Designing a nanobody against an ABM domain-containing protein

The target is an ABM domain-containing protein, with this sequence: MIRFRVGEAVQREFGPRLAAAVEVLSRQKGFVAARTGRNVDDPELLALTMEWENVGSYRRALSPFEVKMAAVPLLSEAIDEPTAYESFEAAHLP

The starting nanobody, numbered sequentially along its chain, is: QVQLVESGGGLVQAGGSLRLSCAASGSISDDYLMGWYRQAPGKQRELVATIDSGGRILYADSVKGRFTISRDNAKNTVYLQMNSLKPEDTAVYYCRHIDIDRPGIPSYWGQGTQVTVSS

Predicted complex (target, then binder):
């Protein structure tokens, strides 16, 4: 889950950049799904949620040049926080 | 951490040339982007040229054929050779390093170097 703080004045320009980044990532090996969202209480807070087969697939997806050009600079603009989660079943937490 | 030191900016007449340098130090990863952005007064910062760790290059359309990015791996330094300079190239030029191998994909920026092209 990757969050961006995007001022309202620049959201019209940010949206197409985010779409282009998702489109290029969606073609990479191990990609499963992506969703974009806006926080209902803070409209400047945007989120990209991606599902990958594993963390290694996501990390390898960042190396092709088309991804470096179309997605990496945008992903580097995200809020500085932990973004990578592995799936678990809630009933299986100890 | 990556530290970036920029040099080579200045005042030049239209049609002239300048060469910018950006020396990177610190923990340089195996997979990165490094390149140049510029910001003219009252404008958004824009990509000028970028080179990746594998030596692959992209230029902005506005500088193709006039600017050349290159890299010296032994010195961890990228260069921007700017030829046929125009008044429209007047801006602060920033070096950027994006560490792809590190979680969060951090960006590091230089302090910027002024390029002024007089007519």
């Amino acid at each position: 889950m990757i969050r961006f703080r995007v001022g309202e004045a620049v959201q019209r320009e940010f949206g197409p950049r985010l779409a282009a980044a998702v489109e290029v990532l969606s073609r990479q090996k191990g990609f499963v799904a992506a969703r974009t969202g806006r926080n209902v209480d803070d409209p400047e807070l945007l989120a990209l949620t991606m599902e990958w087969e594993n963390v290694g697939s996501y990390r390898r997806a960042l190396s092709p040049f088309e991804v470096k050009m179309a997605a990496v600079p945008l992903l580097s603009e995200a809020i500085d926080e932990p973004t990578a989660y592995e799936s678990f079943e809630a009933a299986h937490l100890p | 951490q990556v530290q970036l030191v920029e040099s080579g900016g200045g005042l030049v007449q239209a049609g002239g040339s300048l060469r910018l340098s950006c020396a990177a130090s610190g923990s340089i990863s195996d997979d990165y982007l490094m390149g140049w952005y510029r910001q003219a007064p009252g404008k958004q910062r824009e990509l000028v040229a970028t080179i990746d760790s594998g030596g692959r290059i992209l230029y902005a359309d506005s500088v193709k054929g006039r600017f050349t990015i290159s890299r010296d791996n032994a010195k961890n330094t990228v260069y921007l050779q700017m030829n046929s300079l125009k008044p429209e190239d007047t801006a602060v030029y920033y070096c950027r390093h994006i560490d792809i191998d590190r979680p969060g994909i951090p960006s590091y920026w230089g302090q910027g170097t002024q390029v002024t092209v007089s007519s």

All the structures and effects on binding that follow are computed, not measured.

We begin with S53I/I105T, and the predicted direction of binding is steeply downward. In the starting binder, S53 in CDR2 just grazes target K68, while I105 in CDR3 rests against target L62, L75 and S76 and makes a backbone hydrogen bond to S76. The variant cannot be placed reliably on the target. A smaller, more polar threonine may suit the two leucines poorly, but either mutation could be responsible. The starting binder remains the current lead.

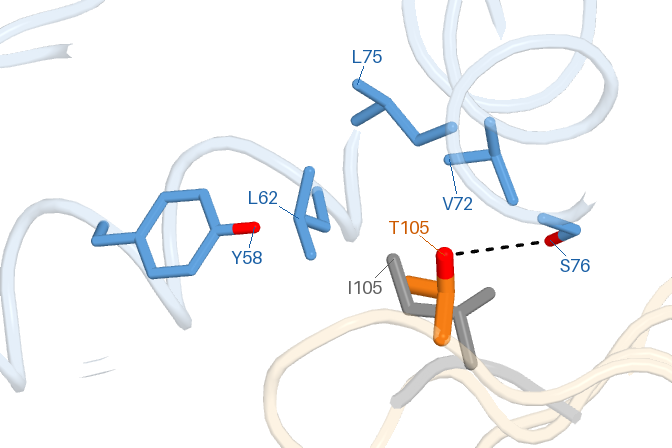
I105T beside target Y58, L62, V72, L75 and S76, with the old side chain in gray, the new one in orange and target residues in blue. These views use one predicted model apiece and draw its polar contacts as dashes; the text goes by what most predictions agree on, which may be fewer bonds.

Our calculations indicate that M34D/R102G favors complex formation. Position 34 in CDR1 has no persistent contact before or after, and position 102 in CDR3 goes from none to brushing target R59. Elsewhere, binder S53 gains a hydrogen bond to target K68, and binder L33 leaves target V72. Removing a positive charge near R59 may help, as may glycine's flexibility, though neither mutation is tested alone. This becomes the current lead.

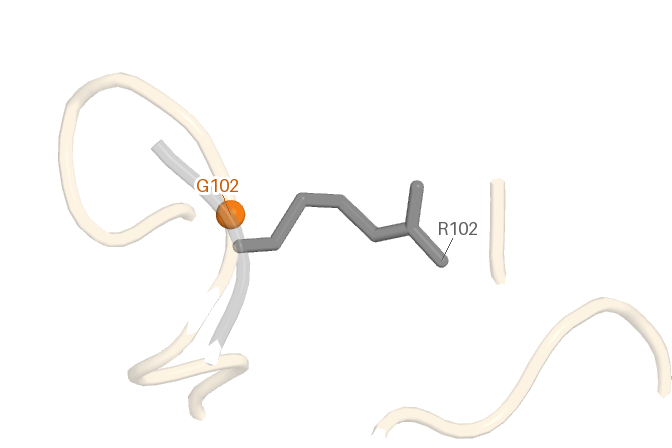
R102G, with no target residue close enough to be drawn.

If we introduce L33I/G102A/G104S, predicted binding holds steady. In CDR1, I33 keeps leucine's contact with target K68 but trades M69 and P73 for V72. In CDR3, A102 still brushes target R59, S104 gains a hydrogen bond to target D80, and I98 loses target V72. The gains and losses may cancel, and we keep the current lead.

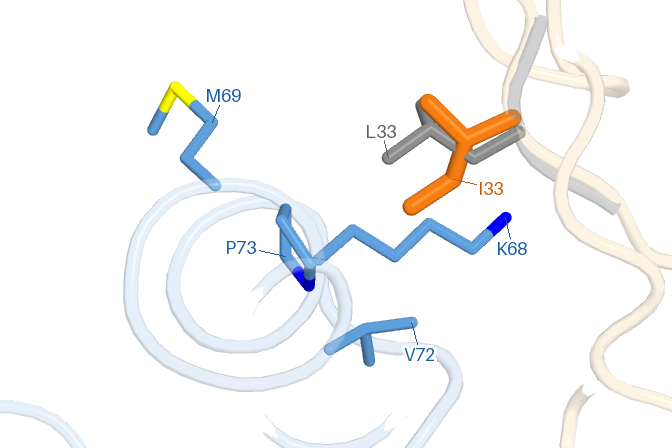
L33I with target K68, M69, V72 and P73.

Once I57H/G102A is introduced, the binder is predicted to be neither tighter nor weaker. Position 57 in CDR2 only skims target F65 with either side chain, and A102 loses the glycine's faint contact with target R59. Such marginal contacts seem to contribute little. Neither mutation is carried forward.

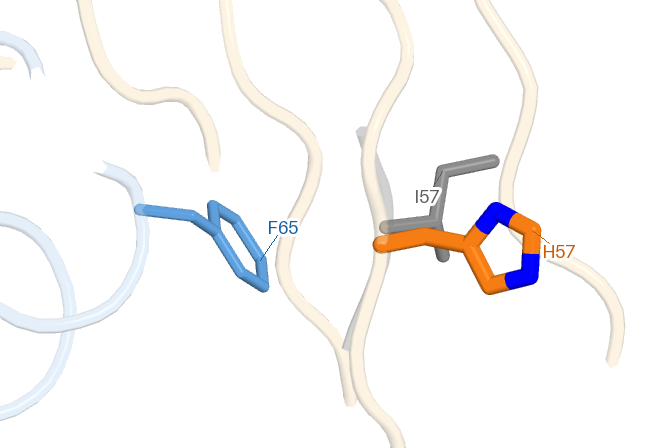
I57H beside target F65.

It seems from the modelling that D52E/I98L/I105L binds far less strongly than the current lead. Binder D52 in CDR2 lies against target F65 and forms a salt bridge with K68. In CDR3, I98 covers target V72, P73 and S76, and I105 meets L62 and L75. The variant has no dependable bound position. All three mutations preserve charge or hydrophobicity, so side-chain length or branching probably matters at one or more of these sites. We discard it.

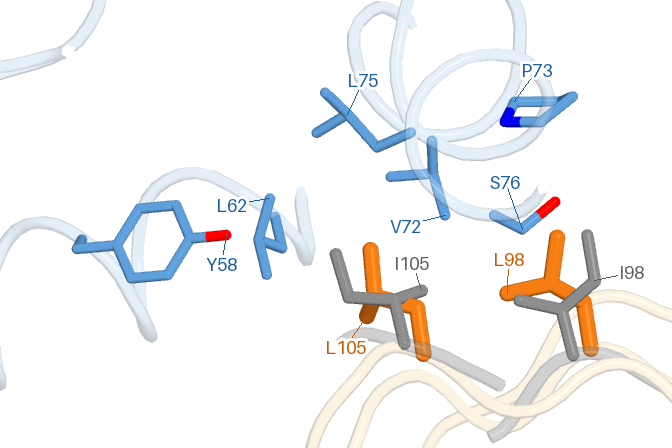
I105L and I98L with target Y58, L62, V72, P73, L75 and S76.

For L58Y/G104H/P106R, the predicted direction of binding is upward. In CDR2, the binder's new Y58 touches target F65 and M69 as leucine did, now with an aromatic ring that may suit both. In CDR3, H104 makes no lasting contact, but R106 forms a salt bridge with target D80, where proline only grazed S76. Binder R96 gains a hydrogen bond to target S76, while I105 and S107 lose their backbone bonds to it and L33 leaves target M69. The credit cannot be divided, and all three mutations enter the current lead.

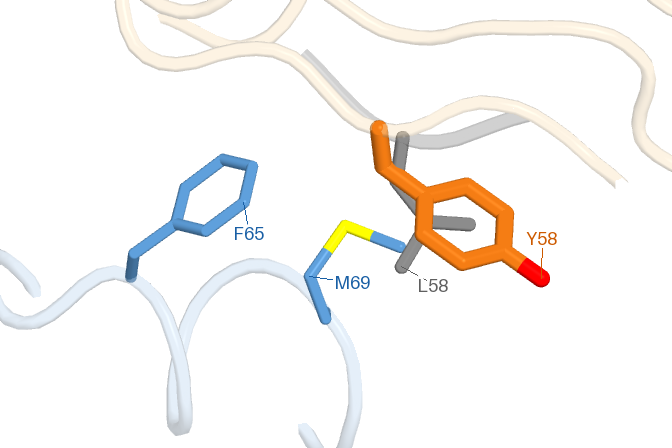
L58Y with target F65 and M69.

Our calculations indicate that Y32F/P103T favors complex formation. F32 in CDR1 retains tyrosine's backbone hydrogen bond to target K68, and T103 in CDR3 lies against target Y58 and A84 just as proline did. Binder I98 loses target V72. These contacts do not explain the gain, although replacing proline may let the loop settle more comfortably. This design becomes the current lead.

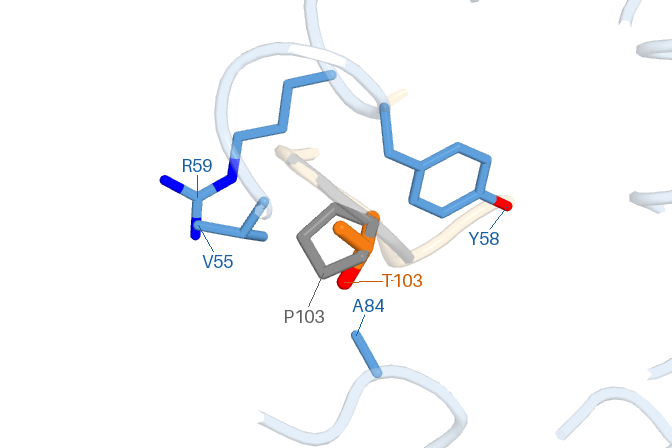
P103T with target V55, Y58, R59 and A84.

If we introduce F32A/S107T, we see much looser binding in the prediction. A32 loses the backbone hydrogen bond to target K68. T107 in CDR3 gains a hydrogen bond to target S76, and binder I98 regains V72. However, binder S53 loses its bond to K68, and R96 loses both its bond to S76 and its salt bridge with target E77. The ring at 32 may support the loop's shape, which would explain how a side-chain mutation costs a backbone bond. The current lead stays.

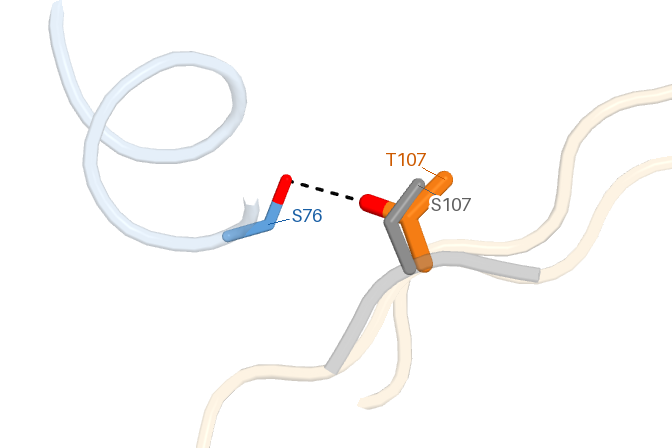
S107T beside target S76.

Once D52W/R56Y is introduced, the binder is predicted to be much weaker. Both new CDR2 rings touch target F65, but W52 cannot form a salt bridge with target K68, and Y56 loses arginine's hydrogen bond to the backbone of target S63. Binder S53 and I100 also let go of K68. Removing the like charges between binder R56 and target K68 apparently does not repay these losses, and we drop the pair.

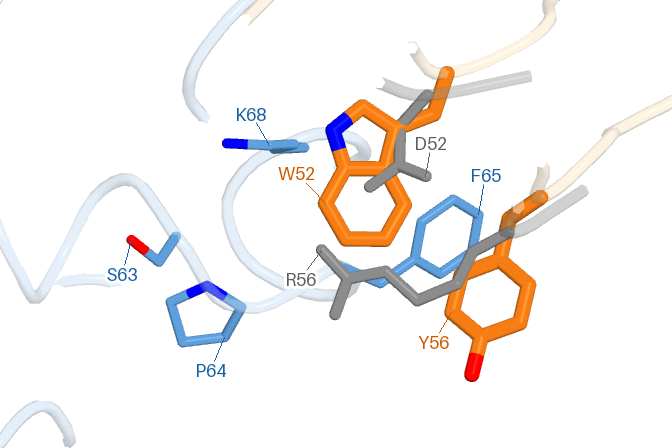
D52W and R56Y with target S63, P64, F65 and K68.

The D31E/I105Y variant seems, by calculation, to bind far less strongly than the current lead. E31 in CDR1 preserves the salt bridge with target K68, and Y105 meets the same target L62, L75 and S76 as isoleucine. Binder I100 loses K68, while I98 gains target V72 and H104 settles against D80 and E81. The contacts offer little explanation for so large a drop, though the bigger side chains may fit less well. Neither is kept.

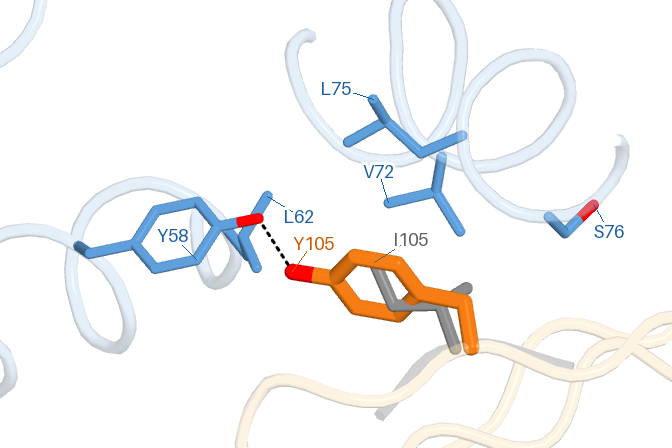
I105Y with target Y58, L62, V72, L75 and S76.

With L33G/T103H, predicted binding moves sharply downward. Glycine gives up the contact that L33 makes with target K68. H103 reaches target V55 and R59 in addition to Y58 and A84, while binder R96 loses its salt bridge with target E77. Since isoleucine at 33 appeared in a neutral design, losing a sizeable hydrophobic side chain there is a plausible cause, but histidine may also crowd its site. The current lead is unchanged.

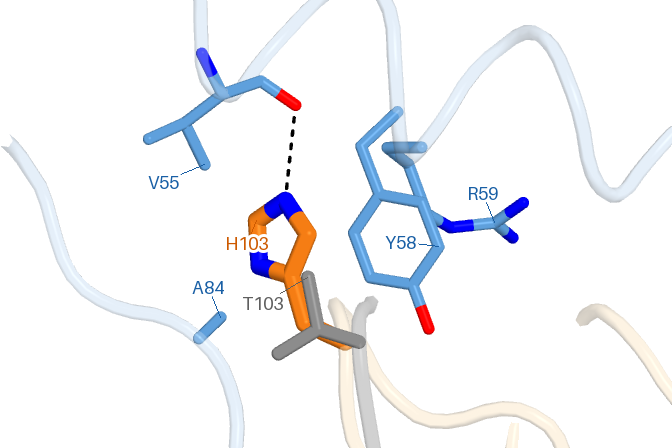
T103H with target V55, Y58, R59 and A84.

Our calculations indicate that L33P/R96G strongly disfavors complex formation. The mutations remove the leucine that meets target K68 and the CDR3 arginine that bonds to target S76 and E77. No convincing complex emerges, so new contacts cannot be read. Proline restricts the backbone and glycine loosens it, so the loops may also change shape. We set this design aside.

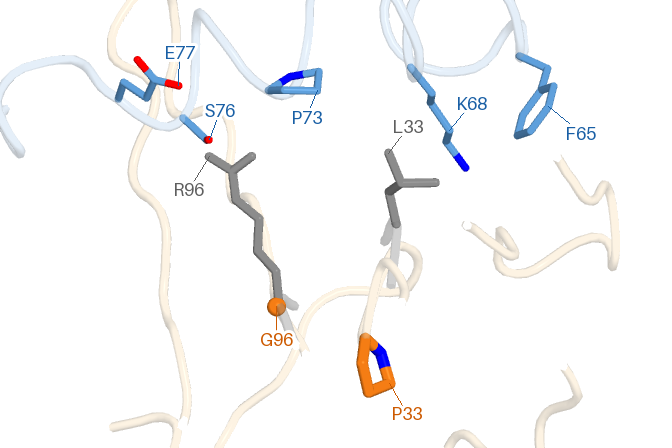
L33P and R96G, laid onto the earlier design's pose, with target F65, K68, P73, S76 and E77.

If we introduce F32I/D52R, we expect much looser binding. I32 loses the backbone bond to target K68, as alanine did. R52 still touches target F65 and K68, but puts a positive charge where the salt bridge was. It takes over the hydrogen bond to the backbone of target S63 from binder R56, and binder S53 loses its bond to K68. Disrupting the polar contacts around this lysine probably accounts for the drop. We retain the current lead.

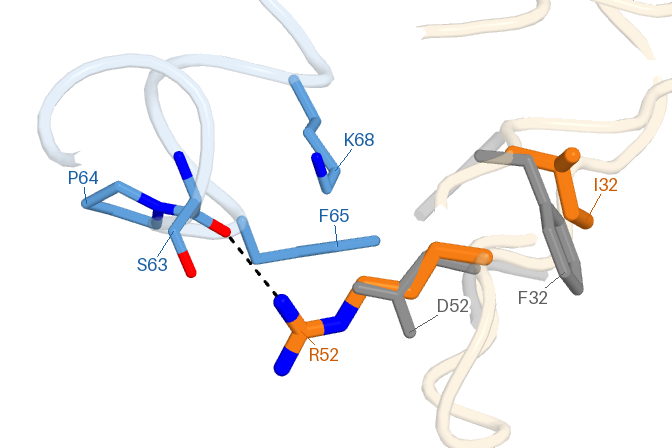
D52R and F32I with target S63, P64, F65 and K68.

Once T50Y/D52V/R56V is introduced, the binder is predicted to be weaker. Y50 in CDR2 adds target P73 to threonine's contact with M69. The valines stay against target F65, but the salt bridge to K68 and the hydrogen bond to S63 disappear. Binder S53 and I100 lose K68, and binder Y58 loses F65. Nonpolar contact again seems a poor substitute for these polar bonds, and the mutations are dropped.

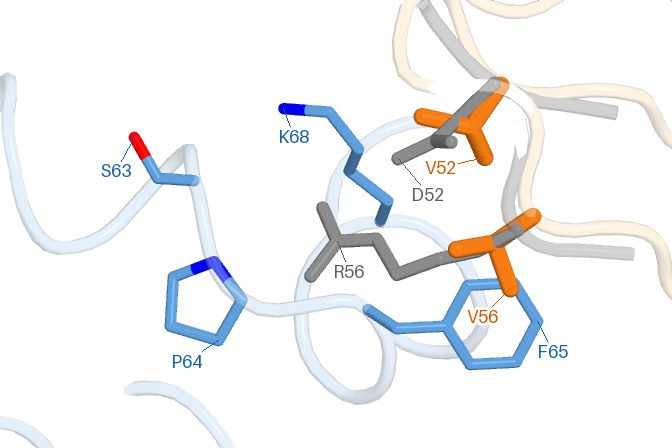
D52V and R56V with target S63, P64, F65 and K68.

In the model, G102A/T103K seems to bind less strongly than the current lead. A102 gains a backbone hydrogen bond to target R59, but K103 abandons threonine's contacts with target Y58 and A84. Binder I98 trades target S76 for V72. G102A appeared in two neutral designs, so the lysine is the likelier cause, perhaps because it is long and shares the charge of nearby R59. We keep neither mutation.

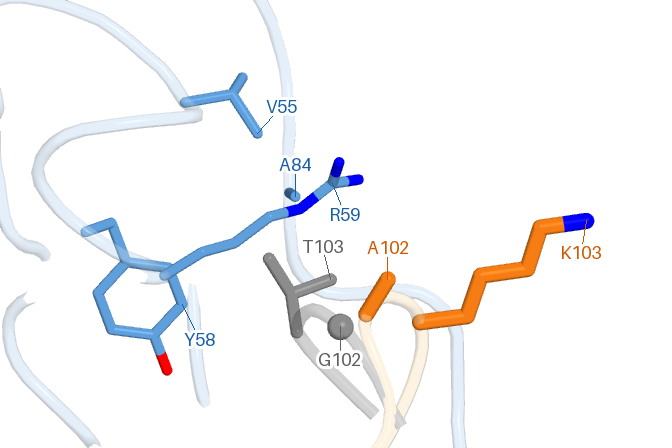
T103K and G102A with target V55, Y58, R59 and A84.

For T50S/R106S, predicted binding moves neither up nor down. S50 keeps the contact with target M69, which binder L33 now also reaches. S106 loses the salt bridge with target D80 and only grazes S76. That bridge therefore looks dispensable, unless T50S compensates for it. The current lead stands.

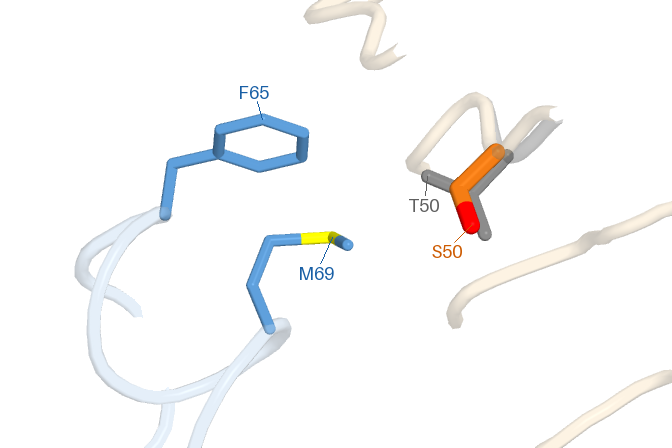
T50S with target F65 and M69.

The best design overall carries Y32F/M34D/L58Y/R102G/P103T/G104H/P106R. It is predicted to bind far better than the starting nanobody, with a confidently modelled interface. Its sequence is: QVQLVESGGGLVQAGGSLRLSCAASGSISDDFLDGWYRQAPGKQRELVATIDSGGRIYYADSVKGRFTISRDNAKNTVYLQMNSLKPEDTAVYYCRHIDIDGTHIRSYWGQGTQVTVSS

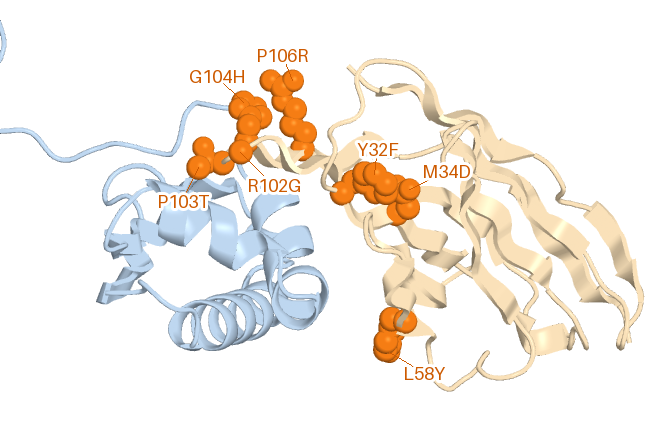
The whole final complex, with the target in pale blue, the binder in pale orange and side chains that differ from the start as orange spheres.

What does this target want from a binder? The predictions favor a polar network around target K68: aspartates at binder 31 and 52, a serine at 53, and a backbone bond from 32, which survives with tyrosine or phenylalanine. Beside these, they favor leucine or isoleucine at binder 33, an arginine at 56 reaching the backbone of target S63, and a tyrosine at 58 over target F65 and M69.

In CDR3, the predictions favor isoleucines at 98, 100 and 105 against the largely hydrophobic surface of target L62, V72, P73 and L75. They also favor an arginine at 96 for target S76 and E77, a small residue at 102, and threonine at 103 against target Y58 and A84. Binder 57, 104 and 106 appear more forgiving.

The predictions argue against replacing binder D52 or I105, even conservatively, removing the ring at 32, placing glycine or proline at 33, or putting a bulky or positive side chain at 103. Because the mutations always come in groups, each of these preferences is an inference from combined changes.